The starting design is an antibody Fv that sits against a helical face of a NIPSNAP family protein from Rhodobacterales, engaging it through CDR-H2, CDR-H3 and CDR-L3.

Target sequence: MLTCIIQYQIAHHKRAQFQTYARMWGEAIPRNGAELRGYFAPHEGSATLGYGIYDIPSLAEYEAYRARLAQDPLARAAFDLARDEQLLIREDRTFLHRIDRA

Starting design: VH: QVQLVQSGAEVKKPGSSVKVSCEASGVSLSNFHVSWVRQAPGQGLEWMGGIIPKFDYANYAQKFQGRVTITADGLTSTVYMELSRLRSEDTAVYFCARGGDISTKLLFVLDIWGQGTMVTVSA VL: DIQMTQSPSSLSASVGDRVTITCRASQSIGNALNWYQQKPGKAPSLLIFSASTLQSGVPSRFSGSGSGTDFTLTISSLQPEDFATYYCQQGKRKVLTFGQGTKVEIK

Predicted starting complex, target first:
């Protein structure tokens, strides 16, 4: 089981658009086979730092997941929203193993 | 059986605004894409914009950006299209149309259409 | 934006004729192509979606084909009720676009 952490730097004045983007992914991610842990917007500290976090069994499943997203009009609309609104300055995706507690 | 019922015909002066309603009978539009499409006399279909109320997601064709606003009521049984700074070229029939449920891959397939609302803009 | 070009703009045909209308997208849209029929004074109605799937209640004389950029609507044996204007529409991108329409008239 891998955890994908997406760190976003949200463009200035685009907090409302990020909320819409996150809500769309809240539907699209689970229906395409990843287990969404959540989307997180700035509350205190950084005004522009956000996160999307989900679990997926393996990188092979991640490739299959990406192929399914390519056929999902909601996922396409979310990608288009981010591009057309210049919503994200930066997006860093990291795949991690959970270290279990003893 | 779902019907989309639009508000009645309107006659407007140039420079004014119009707000057309589109009400779904007995169902919520929250989980659907709802488009607004207009047709000037003798012309083809022109997509203006659409909304997915559940996500508060609205987007507009470039031609109408800044003049059109599409909204939904709190219970999302009615969607509205408001077009501002009307010109004679805005004389057209305005249709609302429902796309597929957001849970499907048919989101932008317009399977149910309202009856149309004639908006006439004349001096 | 994805531009949709229909051909022809109009055609004349007799009852029983085979009619073919084409639609070309300015970039690939996979199978995200829908066809609508509109009669004078009426709202459009969905005819075919996902390039080739008939909407419920649509007669089997209608068929759609194509993928990518080139799509075709075919009416195998034209009936009196089929004289109407036909529109293609891409549903790949969030900014939906329609072809300019093809008017099918009695010869």
């Amino acid at each position: 089981m891998l955890t994908c952490i997406i760190q976003y730097q949200i463009a200035h004045h685009k907090r409302a658009q990020f909320q819409t983007y996150a809500r769309m992914w809240g539907e699209a991610i689970p229906r395409n086979g990843a287990e969404l842990r959540g989307y997180f917007a700035p509350h205190e500290g950084s005004a522009t730092l956000g996160y999307g976090i989900y679990d997926i069994p393996s990188l092979a499943e991640y490739e299959a997941y990406r192929a399914r997203l390519a056929q999902d009009p909601l996922a396409r609309a979310a990608f288009d929203l981010a591009r057309d609104e210049q919503l994200l300055i930066r997006e860093d995706r990291t795949f991690l193993h959970r270290i279990d507690r003893a | 059986q779902v019907q989309l019922v639009q508000s009645g015909a309107e006659v407007k002066k140039p420079g004014s605004s119009v707000k057309v309603s589109c009400e779904a009978s007995g169902v919520s539009l929250s989980n659907f894409h709802v488009s607004w499409v207009r047709q000037a006399p003798g012309q083809g279909l022109e997509w203006m914009g659409g909304i997915i109320p559940k996500f508060d997601y609205a987007n507009y064709a470039q031609k109408f950006q800044g003049r059109v606003t599409i909204t939904a009521d709190g219970l999302t049984s009615t969607v509205y299209m408001e077009l501002s700074r009307l010109r004679s070229e805005d004389t057209a029939v305005y249709f609302c149309a429902r796309g597929g449920d957001i849970s499907t891959k048919l989101l932008f397939v317009l399977d149910i259409w309202g009856q149309g609302t004639m908006v006439t803009v004349s001096a | 934006d994805i531009q949709m070009t229909q051909s022809p703009s109009s055609l004349s045909a007799s009852v029983g004729d085979r009619v073919t209308i084409t639609c070309r997208a300015s970039q690939s849209i996979g199978n995200a192509l829908n066809w609508y029929q509109q009669k004078p004074g009426k709202a459009p109605s969905l005819l075919i979606f996902s390039a080739s799937t008939l909407q419920s209640g649509v007669p089997s004389r209608f068929s759609g084909s194509g993928s990518g950029t080139d799509f075709t609507l075919t009416i195998s044996s034209l009936q009196p009720e089929d004289f109407a204007t036909y529109y293609c529409q891409q549903g790949k991108r969030k900014v939906l676009t329609f072809g300019q329409g093809t008017k099918v008239e009695i010869k």

All structures and outcomes are computed rather than measured, with binding predicted from how a model scores the interface. Numbering is sequential along each chain. Binder residues are marked heavy or light, and unmarked residues belong to the target.

In CDR-H2, heavy F55 lies against R23, M24, E27 and L74, and heavy Y57 against T20, M24 and L81. In CDR-H3, heavy I102 meets E27 and hydrogen-bonds through its backbone to R31, while heavy K105, heavy L107 and heavy F108 gather around P73. In CDR-L3, light R93 and light K94 form salt bridges with D80 and D84, respectively. Each variant is built on and compared with the incumbent, the best design so far.

Light K92Y, in CDR-L3, greatly improves predicted binding and is carried forward. The lysine only grazes A70 and R76, whereas the tyrosine rests against R76 and hydrogen-bonds to it through its backbone. An aromatic ring plausibly suits this arginine better than another positive charge does. Elsewhere, backbone hydrogen bonds appear from heavy D56 to T20 and from heavy T104 to R31, so the benefit may not be wholly local.

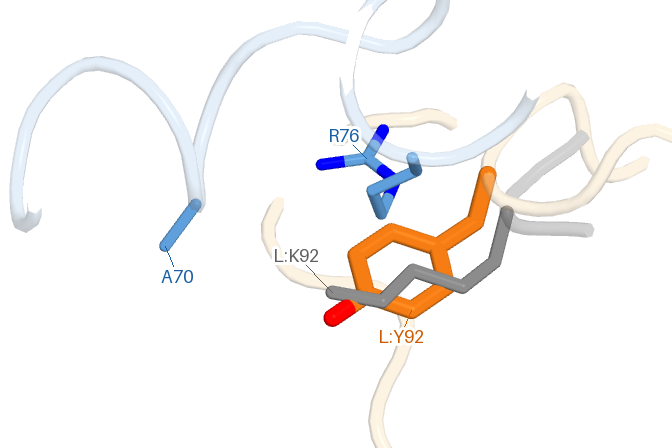
Light K92Y is shown with A70 and R76, with the old side chain gray, the new one orange and target residues blue. The close-ups each come from a single predicted structure, whose polar contacts are dashed; the text goes by what most predictions agree on, which may be fewer bonds.

Heavy F55R, in CDR-H2, is predicted to be severely damaging. The phenylalanine contacts R23, M24, E27 and L74, but the arginine variant cannot be placed reliably on the target. A charged group probably fits poorly beside the nonpolar M24 and L74 and the positive R23.

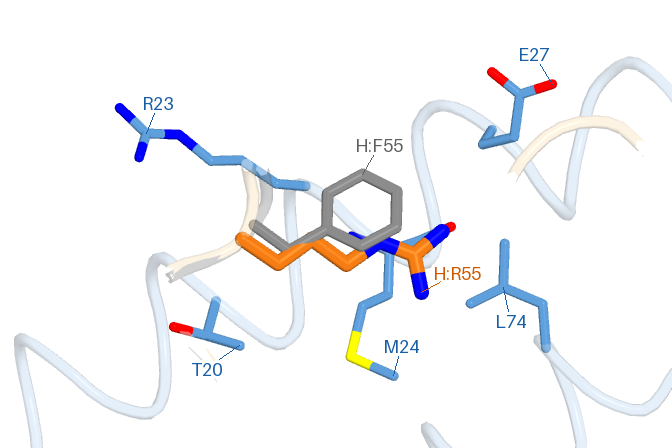
Heavy F55R is overlaid on the earlier design's pose, beside T20, R23, M24, E27 and L74.

With heavy F108L, in CDR-H3, predicted affinity is lower. The phenylalanine rests on P73, while leucine keeps no consistent target contact. Aromatic faces often pair well with proline rings, and the smaller leucine may fall short of this one.

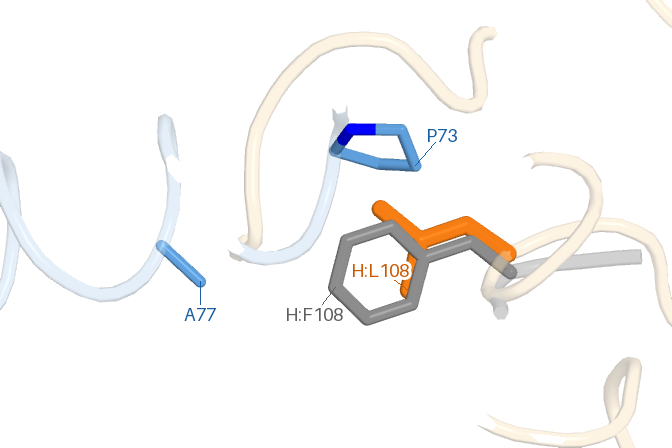
Heavy F108L is shown with P73 and A77.

The heavy F108M variant is inferior by the score. Methionine only brushes P73, which suggests that a flexible hydrophobic chain cannot stand in for the flat ring.

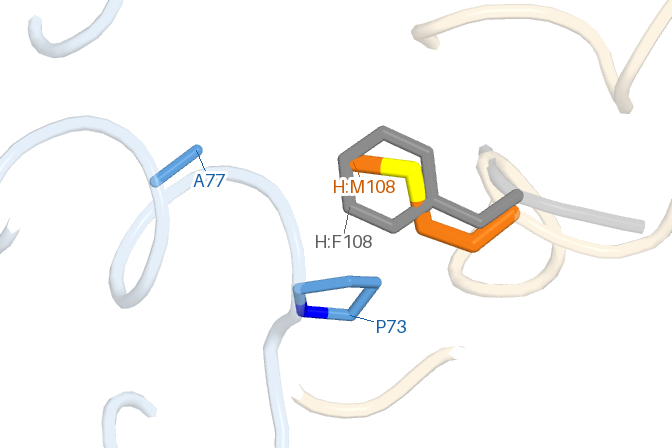
Heavy F108M appears beside P73 and A77.

Heavy D101G in CDR-H3 and light K94F in CDR-L3 together improve predicted binding, and both enter the incumbent. Heavy position 101 has no stable target contact before or after. Light K94 gives up its packing against A77 and D80 and its salt bridge with D84, and the phenylalanine makes only glancing contact with A77. Heavy Y57 regains contact with L81, but hydrogen bonds are lost elsewhere. The contacts do not explain the gain, and neither edit can be credited alone.

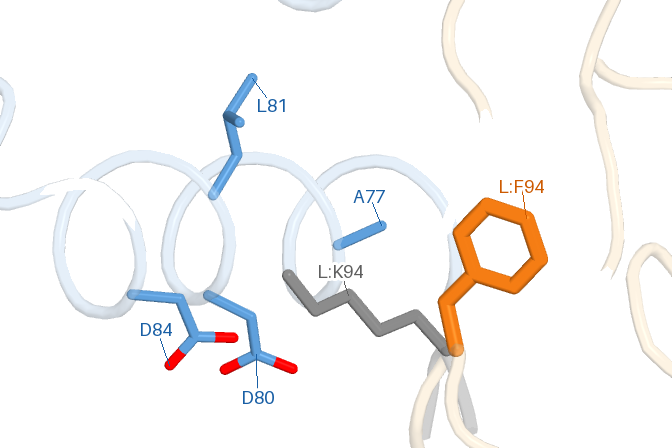
Light K94F is shown with A77, D80, L81 and D84.

Heavy N31D, in CDR-H1, leaves predicted binding essentially unchanged and is not retained. Neither side chain engages the target consistently, which may be why the added charge matters little.

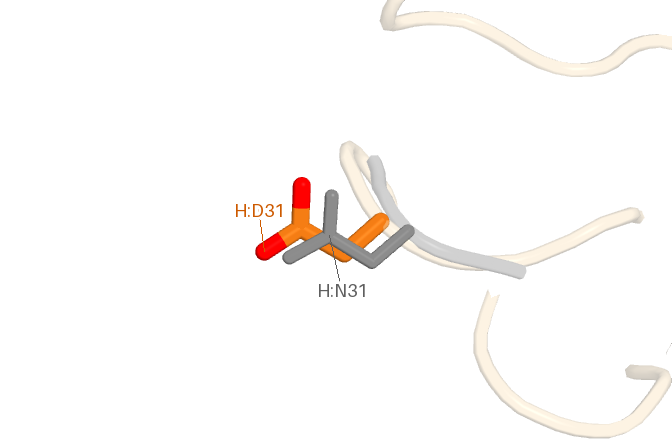
Heavy N31D is shown with no target residue near enough to draw.

Heavy F108Y reduces predicted binding. Tyrosine lies against P73 as phenylalanine does, so the contacts offer no explanation. One possibility is that the hydroxyl loses access to water without finding a partner.

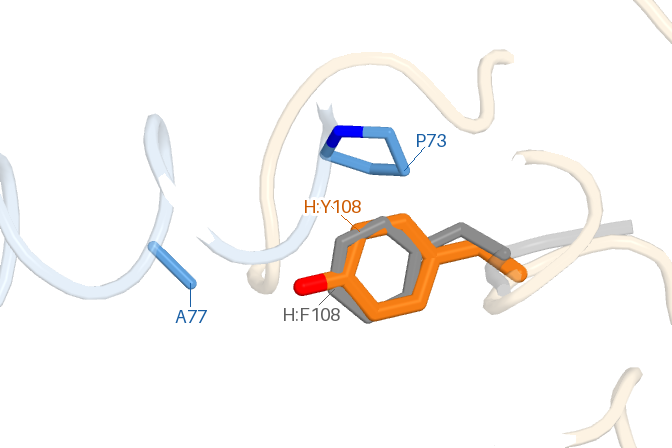
Heavy F108Y is drawn next to P73 and A77.

For heavy L107Y, in CDR-H3, predicted affinity is lower. Tyrosine keeps the leucine's contacts with P73 and L74 and adds a hydrogen bond to the L74 backbone. The extra bond does not translate into a gain, perhaps because the larger, more polar side chain fits this nonpolar patch less well.

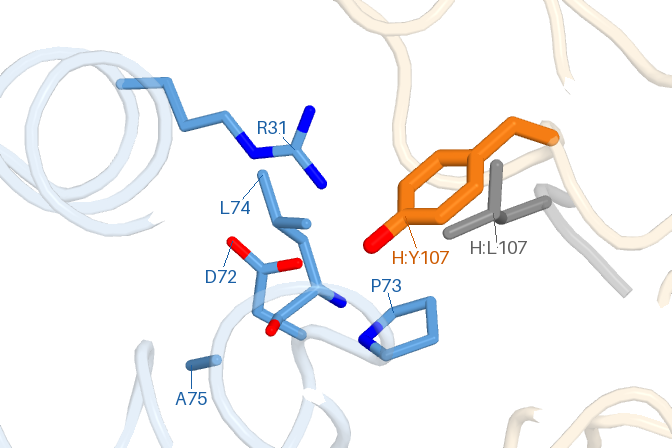
Heavy L107Y is shown among R31, D72, P73, L74 and A75.

The variant combining heavy Y57D in CDR-H2 with heavy I102V in CDR-H3 is far inferior by the score. In the incumbent, the tyrosine covers T20, M24 and L81, and the isoleucine contacts E27 and R31. The variant has no dependable modelled placement. A carboxylate facing M24 and L81 is a plausible cause, although the two edits cannot be separated.

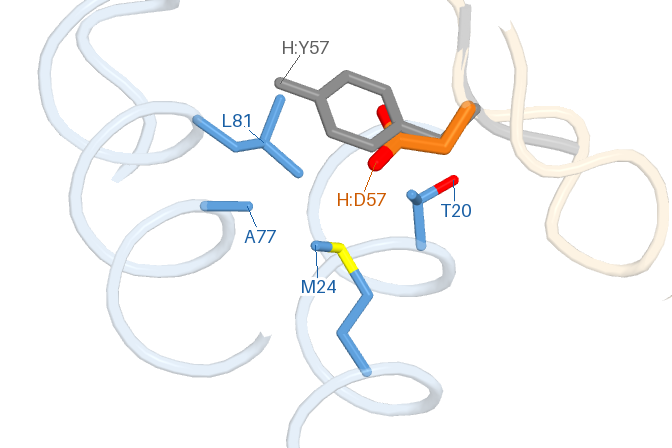
Heavy Y57D is superimposed on the earlier design's pose, with T20, M24, A77 and L81.

Pairing heavy Y57W with heavy K105S, in CDR-H3, is predicted to be damaging. Tryptophan retains the tyrosine's contacts and also reaches A77, while serine loses most of the lysine's contact with P73. The cost could come from the bulkier ring, the shortened side chain or both.

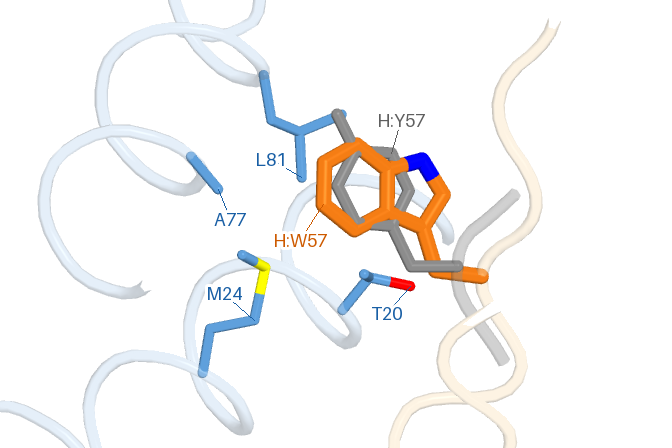
Heavy Y57W is shown with T20, M24, A77 and L81.

Heavy S103A, in CDR-H3, is predicted to be tolerated, with no clear gain, and the incumbent stands. Both residues only skim E27 and R31, so the serine hydroxyl appears dispensable.

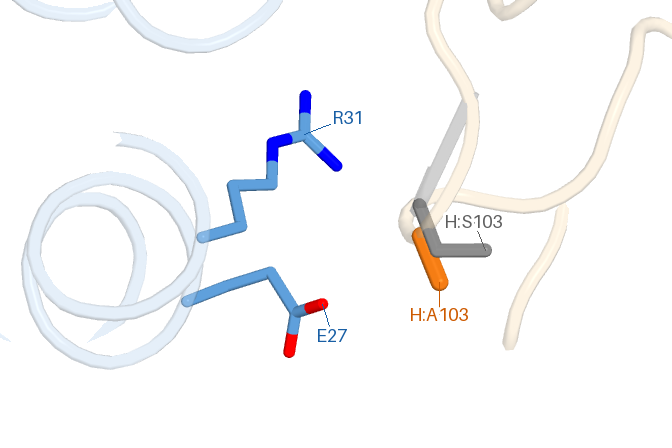
Heavy S103A appears with E27 and R31.

With heavy K105N, predicted binding is about the same, and the edit is not kept. Asparagine sits against P73 as lysine does, suggesting that this contact does not need a positive charge.

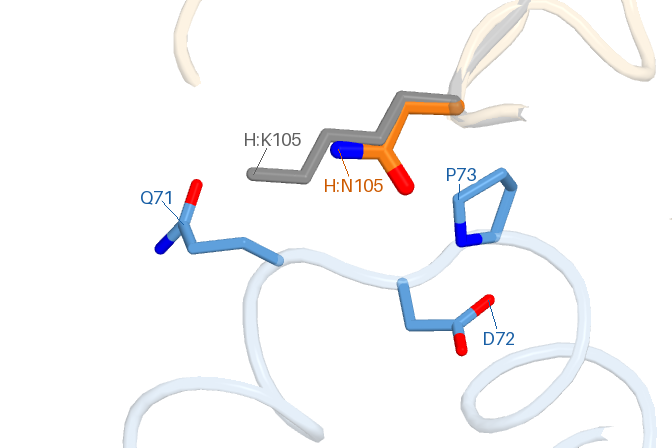
Heavy K105N is drawn beside Q71, D72 and P73.

Heavy T104V and heavy F108W, both in CDR-H3, together lower predicted affinity. Valine keeps the threonine's marginal contact with R31 but loses that with P73, while tryptophan still lies on P73. The result fits a preference for phenylalanine at heavy position 108, though the valine may share responsibility.

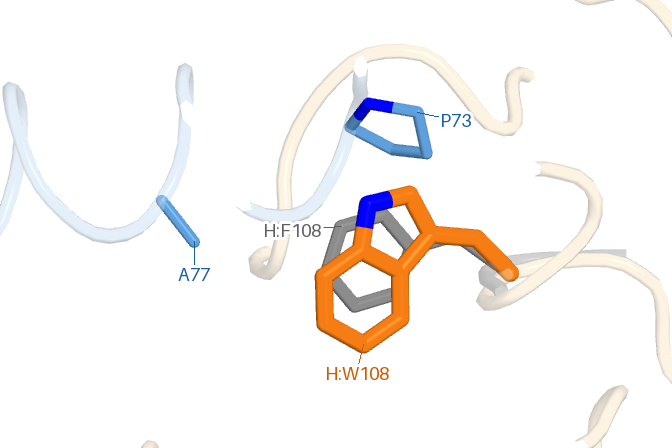
Heavy F108W is shown with P73 and A77.

Heavy Y57A is predicted to be advantageous and joins the incumbent. Alanine keeps contact with M24 but gives up T20 and L81. Nearby, heavy N59 now lies against L81 and hydrogen-bonds to D84, and heavy F108 extends its contact to A77. Removing the large ring seems to let other residues settle closer to the target.

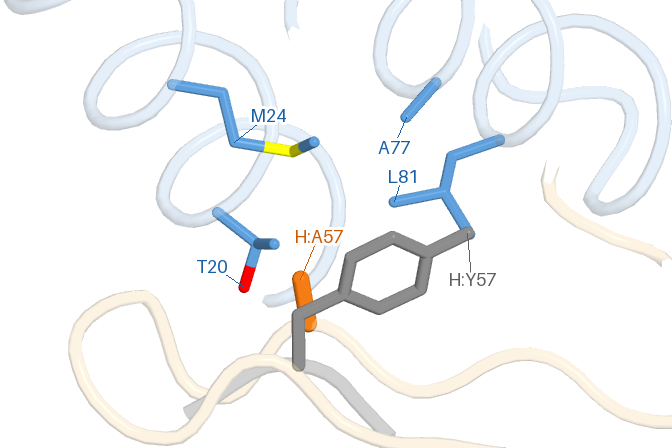
Heavy Y57A appears with T20, M24, A77 and L81.

When heavy I102L is combined with heavy F108L, predicted binding is reduced. Heavy L102 preserves the backbone hydrogen bond to R31 and adds contact with L74, but heavy L108 loses the ring's contacts with P73 and A77. Heavy F108L is the likelier cause, since it is unfavorable by itself in an earlier incumbent.

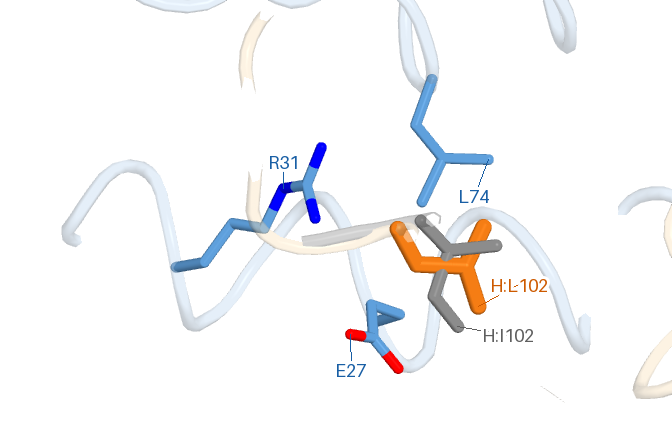
Heavy I102L is shown with E27, R31 and L74.

Heavy F55I is inferior to the incumbent by the score. Isoleucine retains R23 and M24 but loses E27, L74 and the backbone hydrogen bond to T20. Heavy A57 also loses M24, and heavy N59 loses L81 and D84. Hydrophobicity alone appears insufficient here, and the ring's reach may help seat the whole loop.

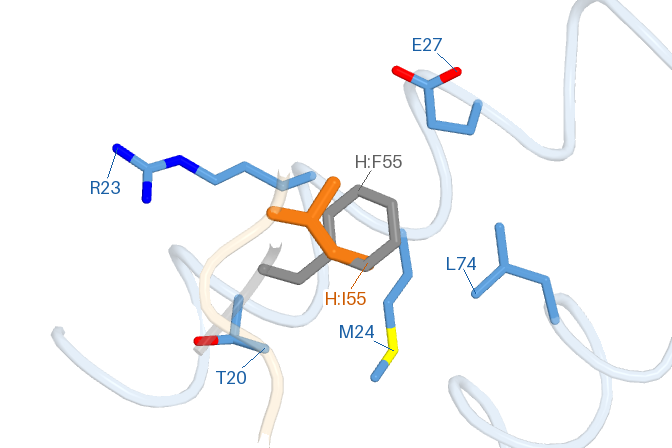
Heavy F55I is drawn among T20, R23, M24, E27 and L74.

With heavy I52L in CDR-H2 and heavy T104V in CDR-H3, predicted affinity is much lower. The faint contact at heavy position 52 moves from L74 to M24, and that between heavy position 104 and P73 disappears. The Fv shifts on the target, losing the heavy F55 backbone bond to T20 and the heavy A57 contact with M24. Either edited position may support loop shape, but their effects are not isolated.

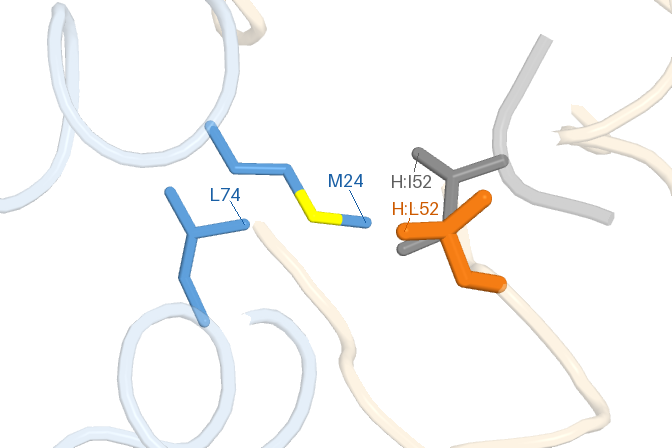
Heavy I52L is shown with M24 and L74.

The best design overall carries light K92Y, light K94F, heavy D101G and heavy Y57A. Its predicted binding is greatly improved over the start, and its interface is modelled with confidence.

Final design: VH: QVQLVQSGAEVKKPGSSVKVSCEASGVSLSNFHVSWVRQAPGQGLEWMGGIIPKFDAANYAQKFQGRVTITADGLTSTVYMELSRLRSEDTAVYFCARGGGISTKLLFVLDIWGQGTMVTVSA VL: DIQMTQSPSSLSASVGDRVTITCRASQSIGNALNWYQQKPGKAPSLLIFSASTLQSGVPSRFSGSGSGTDFTLTISSLQPEDFATYYCQQGYRFVLTFGQGTKVEIK

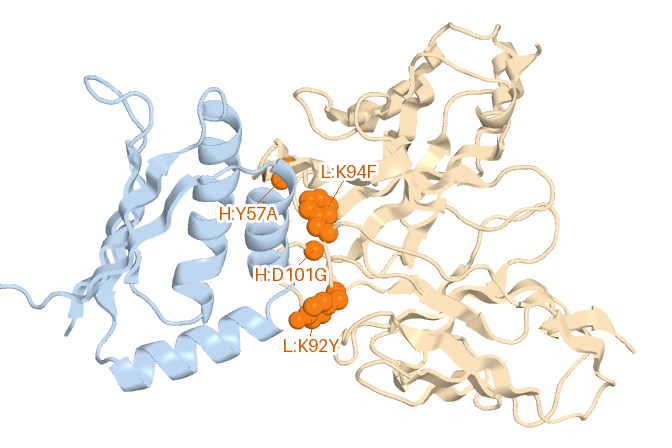
The whole final complex is shown with the target pale blue, the binder pale orange and side chains that differ from the start as orange spheres.

The predictions favor a binder that covers M24, P73, L74 and A77 with closely fitted nonpolar side chains. Phenylalanine is preferred at heavy 55, where it spans R23, M24, E27 and L74, and at heavy 108, against P73 and A77. Leucine suits heavy 107 better than tyrosine does. At heavy 57 the small alanine is favored, with heavy N59 taking up L81 and D84. Tyrosine is preferred to lysine at light 92, beside R76. The final interface also retains the light R93 salt bridge to D80 and the heavy I102 backbone bond to R31, and it places light F94 against A77 and L81, although that residue is supported only jointly with heavy G101.

Heavy positions 31, 103 and 105 tolerate the single edits tried. The predictions argue against arginine or isoleucine at heavy 55 and against even conservative replacements at heavy 108. Paired edits also suggest caution with an acidic or very bulky residue at heavy 57, and with altering heavy I52 and heavy T104 together, however slight their direct contact with the target.